# Shaping a small binder to a cupin sheet

A β-sheet surface poses a double chemical problem: its nonpolar side chains favor burial, while its backbone groups need hydrogen-bond partners once water is displaced. The site considered here, on a Cupin type-2 domain-containing protein from Neiella, consists mostly of strands. All structures come from modelling, and every effect on binding is predicted from those structures rather than measured.

Target: MGRIFDISVKQGIAISTLFGDTEPAALPHQGWQIETHSAAGIDYALLTATESAVEFPLHADDNAWFGYVVAGAGELLLGDQNSLTESVTYQTGDVIVFQPGTFHGWKVASSETKLLFAKPT

Starting binder: KKKYVLLVIIFVKEDDQWKIYFYKHKFSSDDDDDAEKFIKKLLNYLDDLLKDPNVKVLVIVIDQD

Co-folded model of the target and the binder:
């Protein structure tokens, strides 16, 4: 799944496929890895997990974020700082846009999970 | 035919806050070269939008095969 097309970066545009070989940067949360990219004033990342990955704890960012479920299914956890308030299932093809300061976390339920994130810098 | 998902993510700065707009489109193409031609045409349509310093665009193509 996924291939890299020719990447052409114009001012204000970055084109990328995140499904080539993942350069693993292990996260402190067992089973999670992240590949990050920055171009044209945009930070974007592919977050990946195996089926045995631990729950990714609630966290928030100062920016709004675009999210897309490239592969997998599971639960999006929503809450206040340290307190879970609700969860919503996610599946491949879902788009999730986070408002600034939205606390969220992730549970995986698939053999392979890939989550694309992007924000302006 | 090969299947793709095109994501066009548009960040627009309004009132000192970034707002996010997106377009998701599934398409089929005979091969990767035809898909690349489609994407390059899309980029040409975006040229005027990219002249606005309050706009940033990210295009992601996901090969579904």
């Amino acid at each position: 799944m996924g291939r890299i097309f020719d990447i052409s970066v114009k001012q204000g545009i970055a084109i990328s496929t995140l499904f080539g070989d993942t350069e693993p940067a292990a996260l402190p949360h067992q089973g999670w890895q992240i590949e990050t990219h920055s171009a044209a004033g945009i930070d974007y990342a592919l977050l990946t997990a195996t089926e045995s990955a631990v729950e990714f704890p609630l966290h928030a960012d100062d920016n709004a974020w675009f999210g897309y479920v490239v592969a997998g299914a599971g639960e999006l956890l929503l809450g206040d700082q340290n307190s879970l308030t609700e969860s919503v299932t996610y599946q491949t093809g879902d788009v999730i846009v986070f408002q600034p300061g939205t606390f969220h976390g992730w549970k995986v339920a698939s053999s392979e999970t890939k989550l694309l994130f992007a924000k302006p810098t | 035919k090969k299947k793709y998902v095109l994501l066009v993510i548009i960040f627009v700065k309004e009132d000192d806050q970034w707002k996010i707009y997106f377009y998701k489109h599934k398409f089929s193409s005979d091969d990767d070269d035809d898909a690349e031609k489609f994407i390059k045409k899309l980029l040409n349509y975006l040229d005027d939008l990219l002249k606005d310093p309050n706009v940033k665009v990210l295009v992601i193509v996901i090969d579904q095969d």

The binder has three strands and a helix. Each step edits the baseline, the best design so far. Residues belong to the binder unless identified as the target's.

## Step 1: L7T and V57L

Together, L7T and V57L are predicted to diminish binding greatly. In strand 1, L7 rests against target F66 and Y68, which the smaller, polar threonine only grazes. In strand 3, V57 makes backbone hydrogen bonds with target G12 and A14; these disappear with leucine as the binder shifts. Either loss could matter, and the baseline stands.

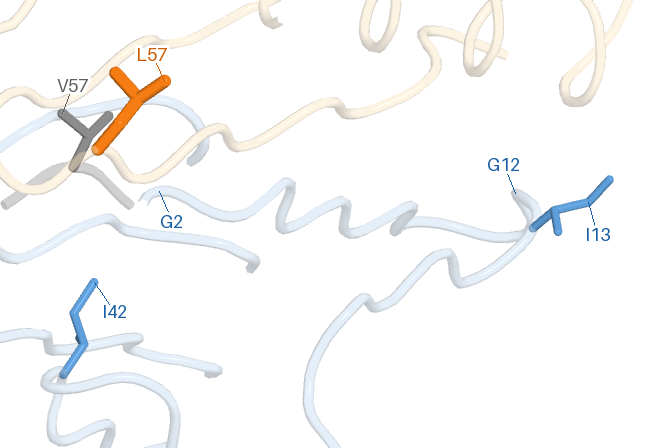
V57L near target G12, I13 and I42, with the old side chain gray, the new one orange and target residues blue. Dashes in these pictures mark polar contacts in a single prediction; the discussion ignores those that don't recur across predictions.

## Step 2: L43M and I60V

The pair L43M and I60V is predicted to be neutral. On the helix, methionine keeps leucine's contact with target I13 and adds I15. In strand 3, valine still meets target L116 and also touches I4. Both edits preserve nonpolar character, which plausibly explains the tolerance. Neither is retained.

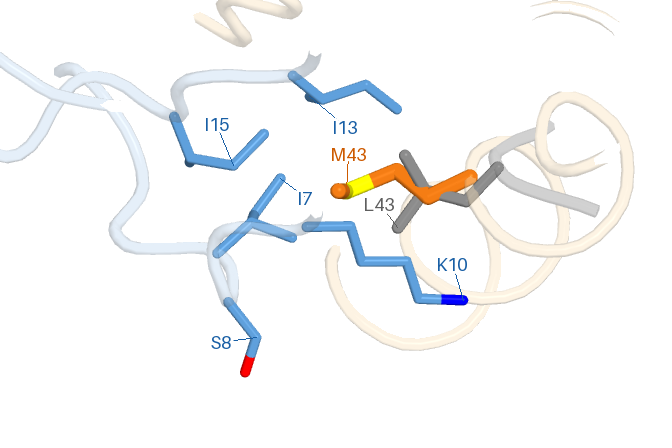
L43M beside target I13 and I15.

## Step 3: I9K and I20R

Introducing I9K and I20R is predicted to be severely deleterious. I9 in strand 1 contacts target F66, while I20 in strand 2 covers target A64, W65, F66 and V97. The variant has no reliable placement, probably because burying positive charges on this nonpolar patch is costly. Both isoleucines stay.

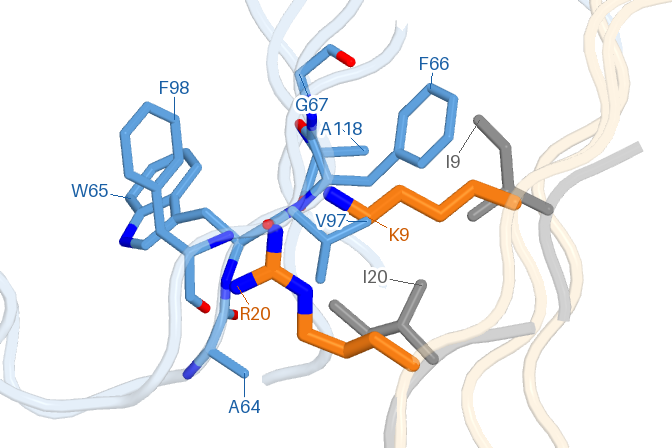
I20R and I9K laid onto the earlier pose, near target A64, W65, F66 and V97.

## Step 4: V5M and L58Y

With V5M and L58Y, binding is predicted to diminish. Position 5 in strand 1 only brushes target Y68, before and after. In strand 3, L58 contacts target A14, I42 and Y44, whereas the bulkier tyrosine meets L18 and Y44. The binder moves, losing contacts with target F5 and the salt bridge from D47 to target K10. The baseline is kept.

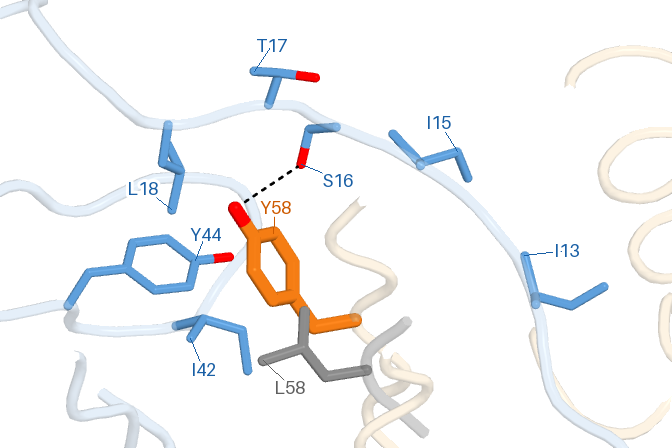
L58Y among target L18, I42 and Y44.

## Step 5: L58Y and D63E

Combining L58Y with D63E is predicted to leave binding about the same. Tyrosine now lies against target D6 and I42. At the end of strand 3, the backbone hydrogen bond to target G2 is lost, but neighboring Q64 gains a hydrogen bond to target Y68. Tyrosine at 58 thus appears tolerable in some settings and cannot alone be blamed for step 4. Neither edit is adopted.

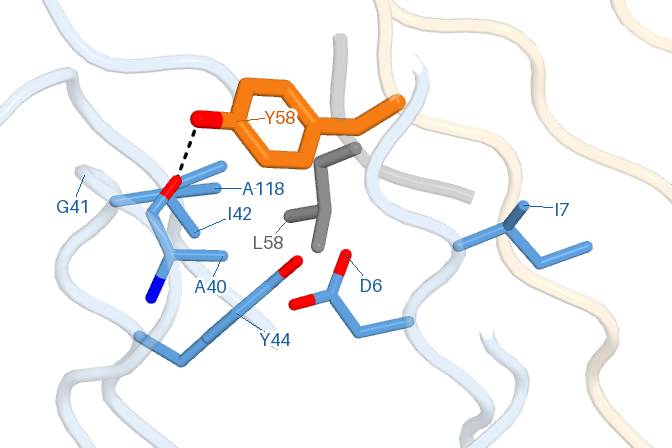
L58Y near target D6, I42 and Y44.

## Step 6: L7D, E36V, L43F and L46N

The set L7D, E36V, L43F and L46N is predicted to diminish binding sharply. Aspartate at 7 loses target F66 and scarcely reaches Y68. Along the helix, V36 gains target F5, F43 retains target I13, and N46 gives up a faint contact with that same residue. The pose also changes. A carboxylate facing aromatic rings is a likely liability, although its effect is not isolated. The set is discarded.

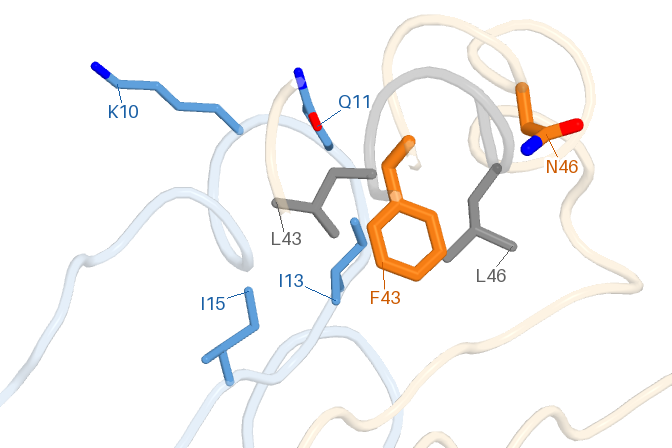
L43F and L46N near target K10, I13 and I15.

## Step 7: L50I and K56I

The edits L50I and K56I are predicted to boost binding. Loop position 50 moves from target G12 and I13 to K10. At the start of strand 3, K56 contacts target I42 and hydrogen-bonds to the backbone of G41; isoleucine instead meets target P120. A β-branched, nonpolar residue may suit both the strand and the proline ring, but the credit belongs to the pair. This design becomes the baseline.

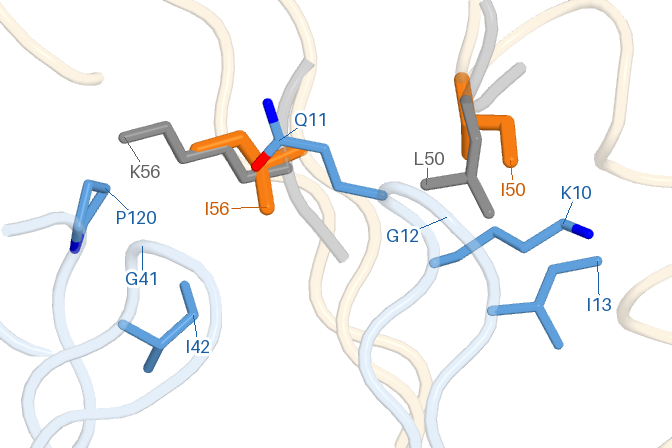
K56I and L50I with target K10, G41, I42 and P120.

## Step 8: L7F and F11R

A large drop in binding is predicted for L7F with F11R. In strand 1, F11 lies against target I42, A118, K119 and P120. Arginine would bring charge to this largely nonpolar surface, beside a lysine, while phenylalanine at 7 might crowd target F66 and Y68. No dependable pose emerges to test either explanation, and the baseline holds.

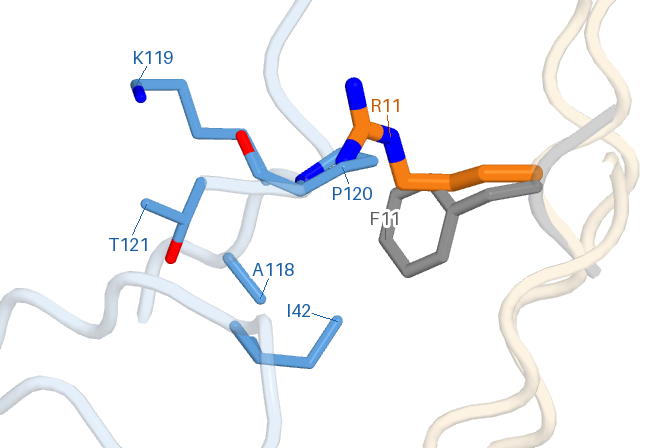
F11R superimposed on the earlier pose, near target I42, A118, K119 and P120.

## Step 9: I50Y, V59Y, V61T and D65N

Making I50Y, V59Y, V61T and D65N is predicted to be strongly deleterious. In the baseline, I50 touches target K10 and terminal D65 grazes target M1. The strand 3 backbone pairs with target S8 through V59 and with target F5 through V61, which also contacts that ring. Added bulk and polarity may disturb this pairing, but the variant cannot be placed reliably. The edits are dropped.

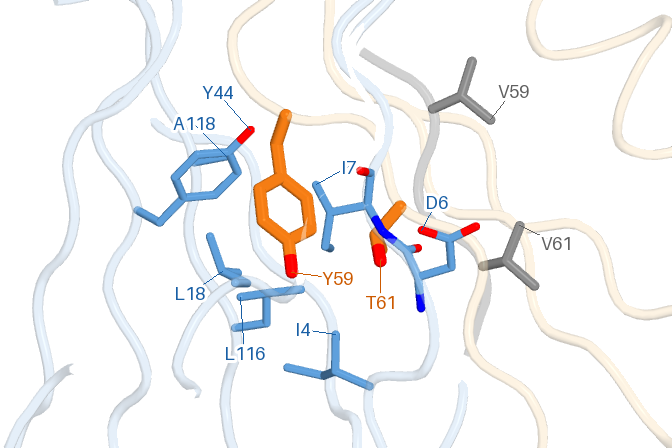
V59Y and V61T overlaid on the earlier pose, near target I4, D6, I7 and Y44.

## Step 10: F11D, D32G, V59I and I62L

For F11D, D32G, V59I and I62L, binding is predicted to diminish substantially. Aspartate replaces the ring beside target P120, and glycine removes a helix side chain that contacts target F5. The milder edits affect strand 3, where V59 pairs with target S8 and I62 meets target I4, Y68 and V70. No convincing pose results. As in step 8, charge at 11 is a suspect, and the baseline remains.

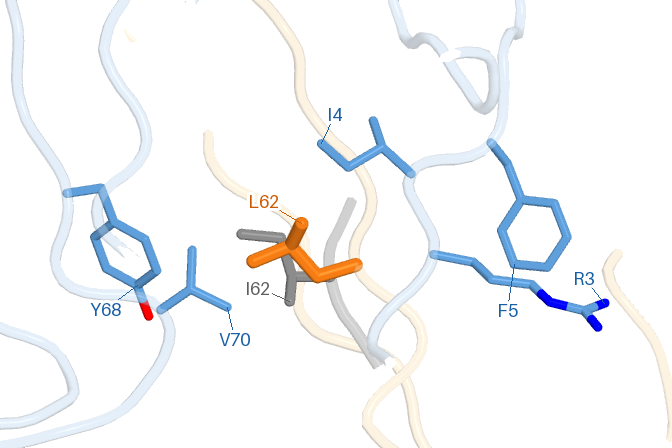
I62L near target I4, Y68 and V70.

## Step 11: F22W, E36Y, V57Y and D65N

Taken together, F22W, E36Y, V57Y and D65N are predicted to be beneficial. In strand 2, tryptophan keeps target F66 and V95 but loses V97. On the helix, E36 hardly reaches target I15, whereas tyrosine lies against both I7 and I15. Position 57 still only grazes target V9, and N65 has no stable contact. Covering the target isoleucines with a ring is a plausible source of the gain, though unproven. All four edits enter the baseline.

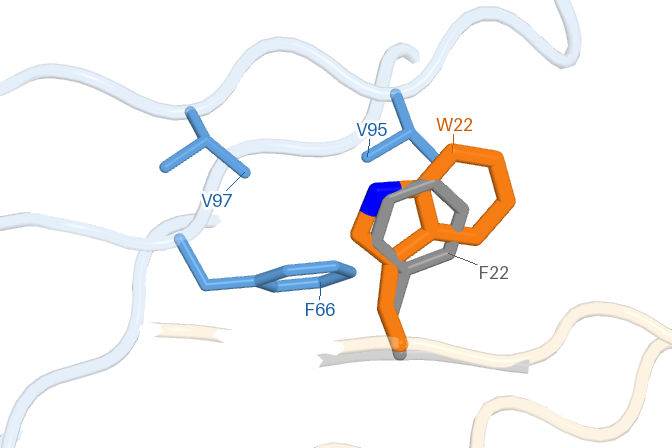
F22W beside target F66, V95 and V97.

## Step 12: L7K and N65H

L7K with N65H is predicted to diminish binding greatly. Lysine contacts target Y68 and V95 but loses F66. The binder shifts, breaking the hydrogen bond from K24 to the backbone of target G93. Since position 65 has no lasting target contact in either form, L7K is the likelier cause. Threonine, aspartate, phenylalanine and lysine at 7 all accompany large predicted losses, suggesting that both leucine's shape and its nonpolar character matter. The baseline is unchanged.

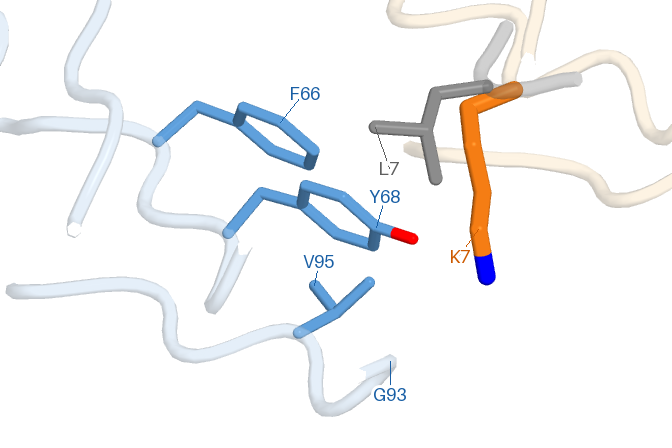
L7K among target F66, Y68, G93 and V95.

## Step 13: I20F and L58V

The combination of I20F and L58V is predicted to be deleterious. Phenylalanine keeps isoleucine's partners and adds target P120, while valine keeps target Y44 and adds I42. However, L7 loses target F66. The larger ring may displace its neighbors, though the mostly added contacts do not clearly explain the outcome. Neither edit is kept.

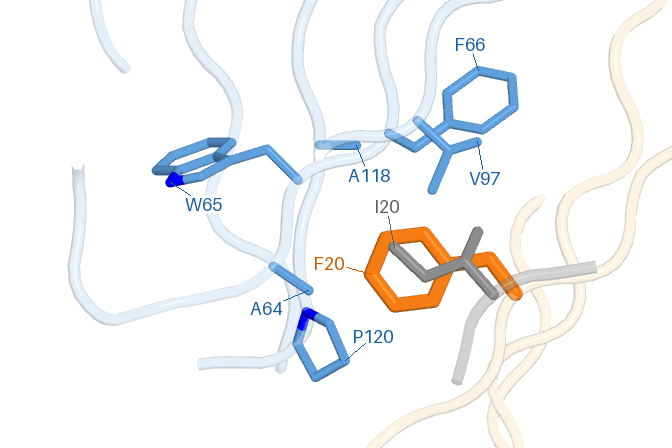
I20F with target A64, W65, F66, V97 and P120.

## Step 14: V5F, K40L, I60M and D63L

With V5F, K40L, I60M and D63L, a steep decline in binding is predicted. Neither F5 nor helix residue L40 engages the target steadily, and M60 simply retains target L116. L63 loses aspartate's contact with target G2 and its backbone hydrogen bond to R3, and the binder repositions. Extra nonpolar surface seems of little use when it finds no partner. The baseline stays.

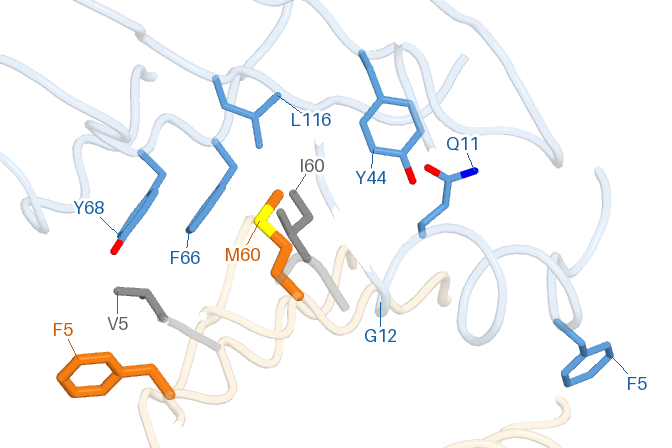
I60M and V5F near target Y44, F66, Y68 and L116.

## Step 15: I9V and W22T

I9V and W22T are jointly predicted to diminish binding. Both positions still touch target F66, and 22 still touches target V95, so the contacts alone give no explanation. Smaller side chains, one now polar, presumably cover this patch less fully. The larger residues are retained.

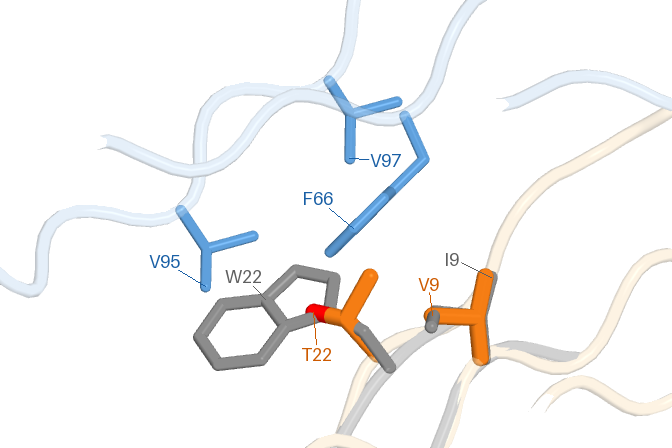
W22T and I9V facing target F66, V95 and V97.

## Step 16: Y36D, L43Y, D47W and I62V

The group Y36D, L43Y, D47W and I62V is predicted to be deleterious. On the helix, position 36 loses target I7 and I15, position 43 loses target I7 and I13, and 47 remains unengaged. V62 keeps target Y68 but no longer reaches I4 or V70. The pose shifts, and reduced nonpolar coverage probably contributes to the decline. These edits are set aside.

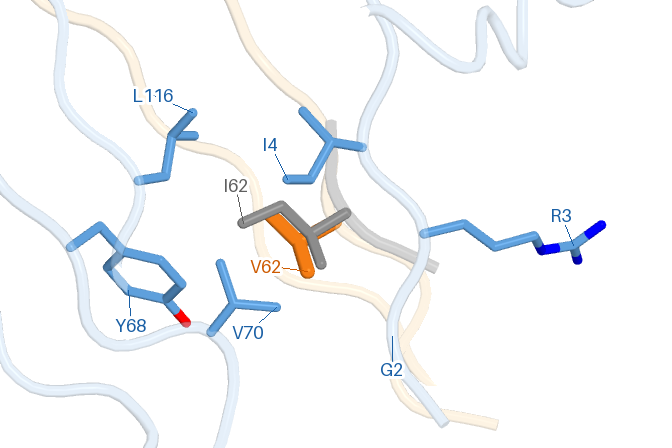
I62V near target I4, Y68 and V70.

## What the predictions favor

The best design is that of step 11, carrying F22W, E36Y, L50I, K56I, V57Y and D65N. It is predicted to bind better than the start, with a confidently modelled interface.

Final binder: KKKYVLLVIIFVKEDDQWKIYWYKHKFSSDDDDDAYKFIKKLLNYLDDLIKDPNVIYLVIVIDQN

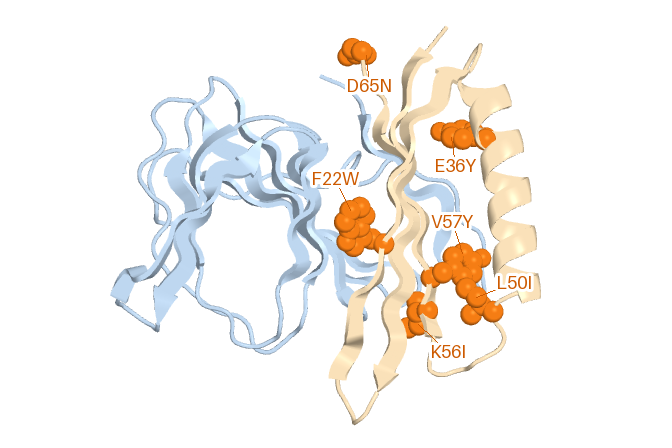
The whole final complex, with the target pale blue, the binder pale orange and side chains that differ from the start as orange spheres.

The predictions favor well-fitted nonpolar side chains over the target's sheet. L7, I9, I20 and an aromatic residue at 22 surround target F66, while F11 and W18 cover target P120. On the helix, Y36, I39 and L43 supply nonpolar partners for target I7, I13 and I15.

Strand 3 contributes both kinds of chemistry. L58, I60 and I62 meet target Y44, L116 and the I4, Y68 and V70 cluster, respectively, while the backbone at 59, 61 and 63 pairs with target I7, F5 and R3.

Because every step combines edits, preferences at single positions remain inferences. The predictions weigh against replacing L7, placing charge at 9, 11 or 20, shrinking the side chains around target F66, and disrupting the strand pairing. They favor added bulk only where it fits without displacing existing contacts.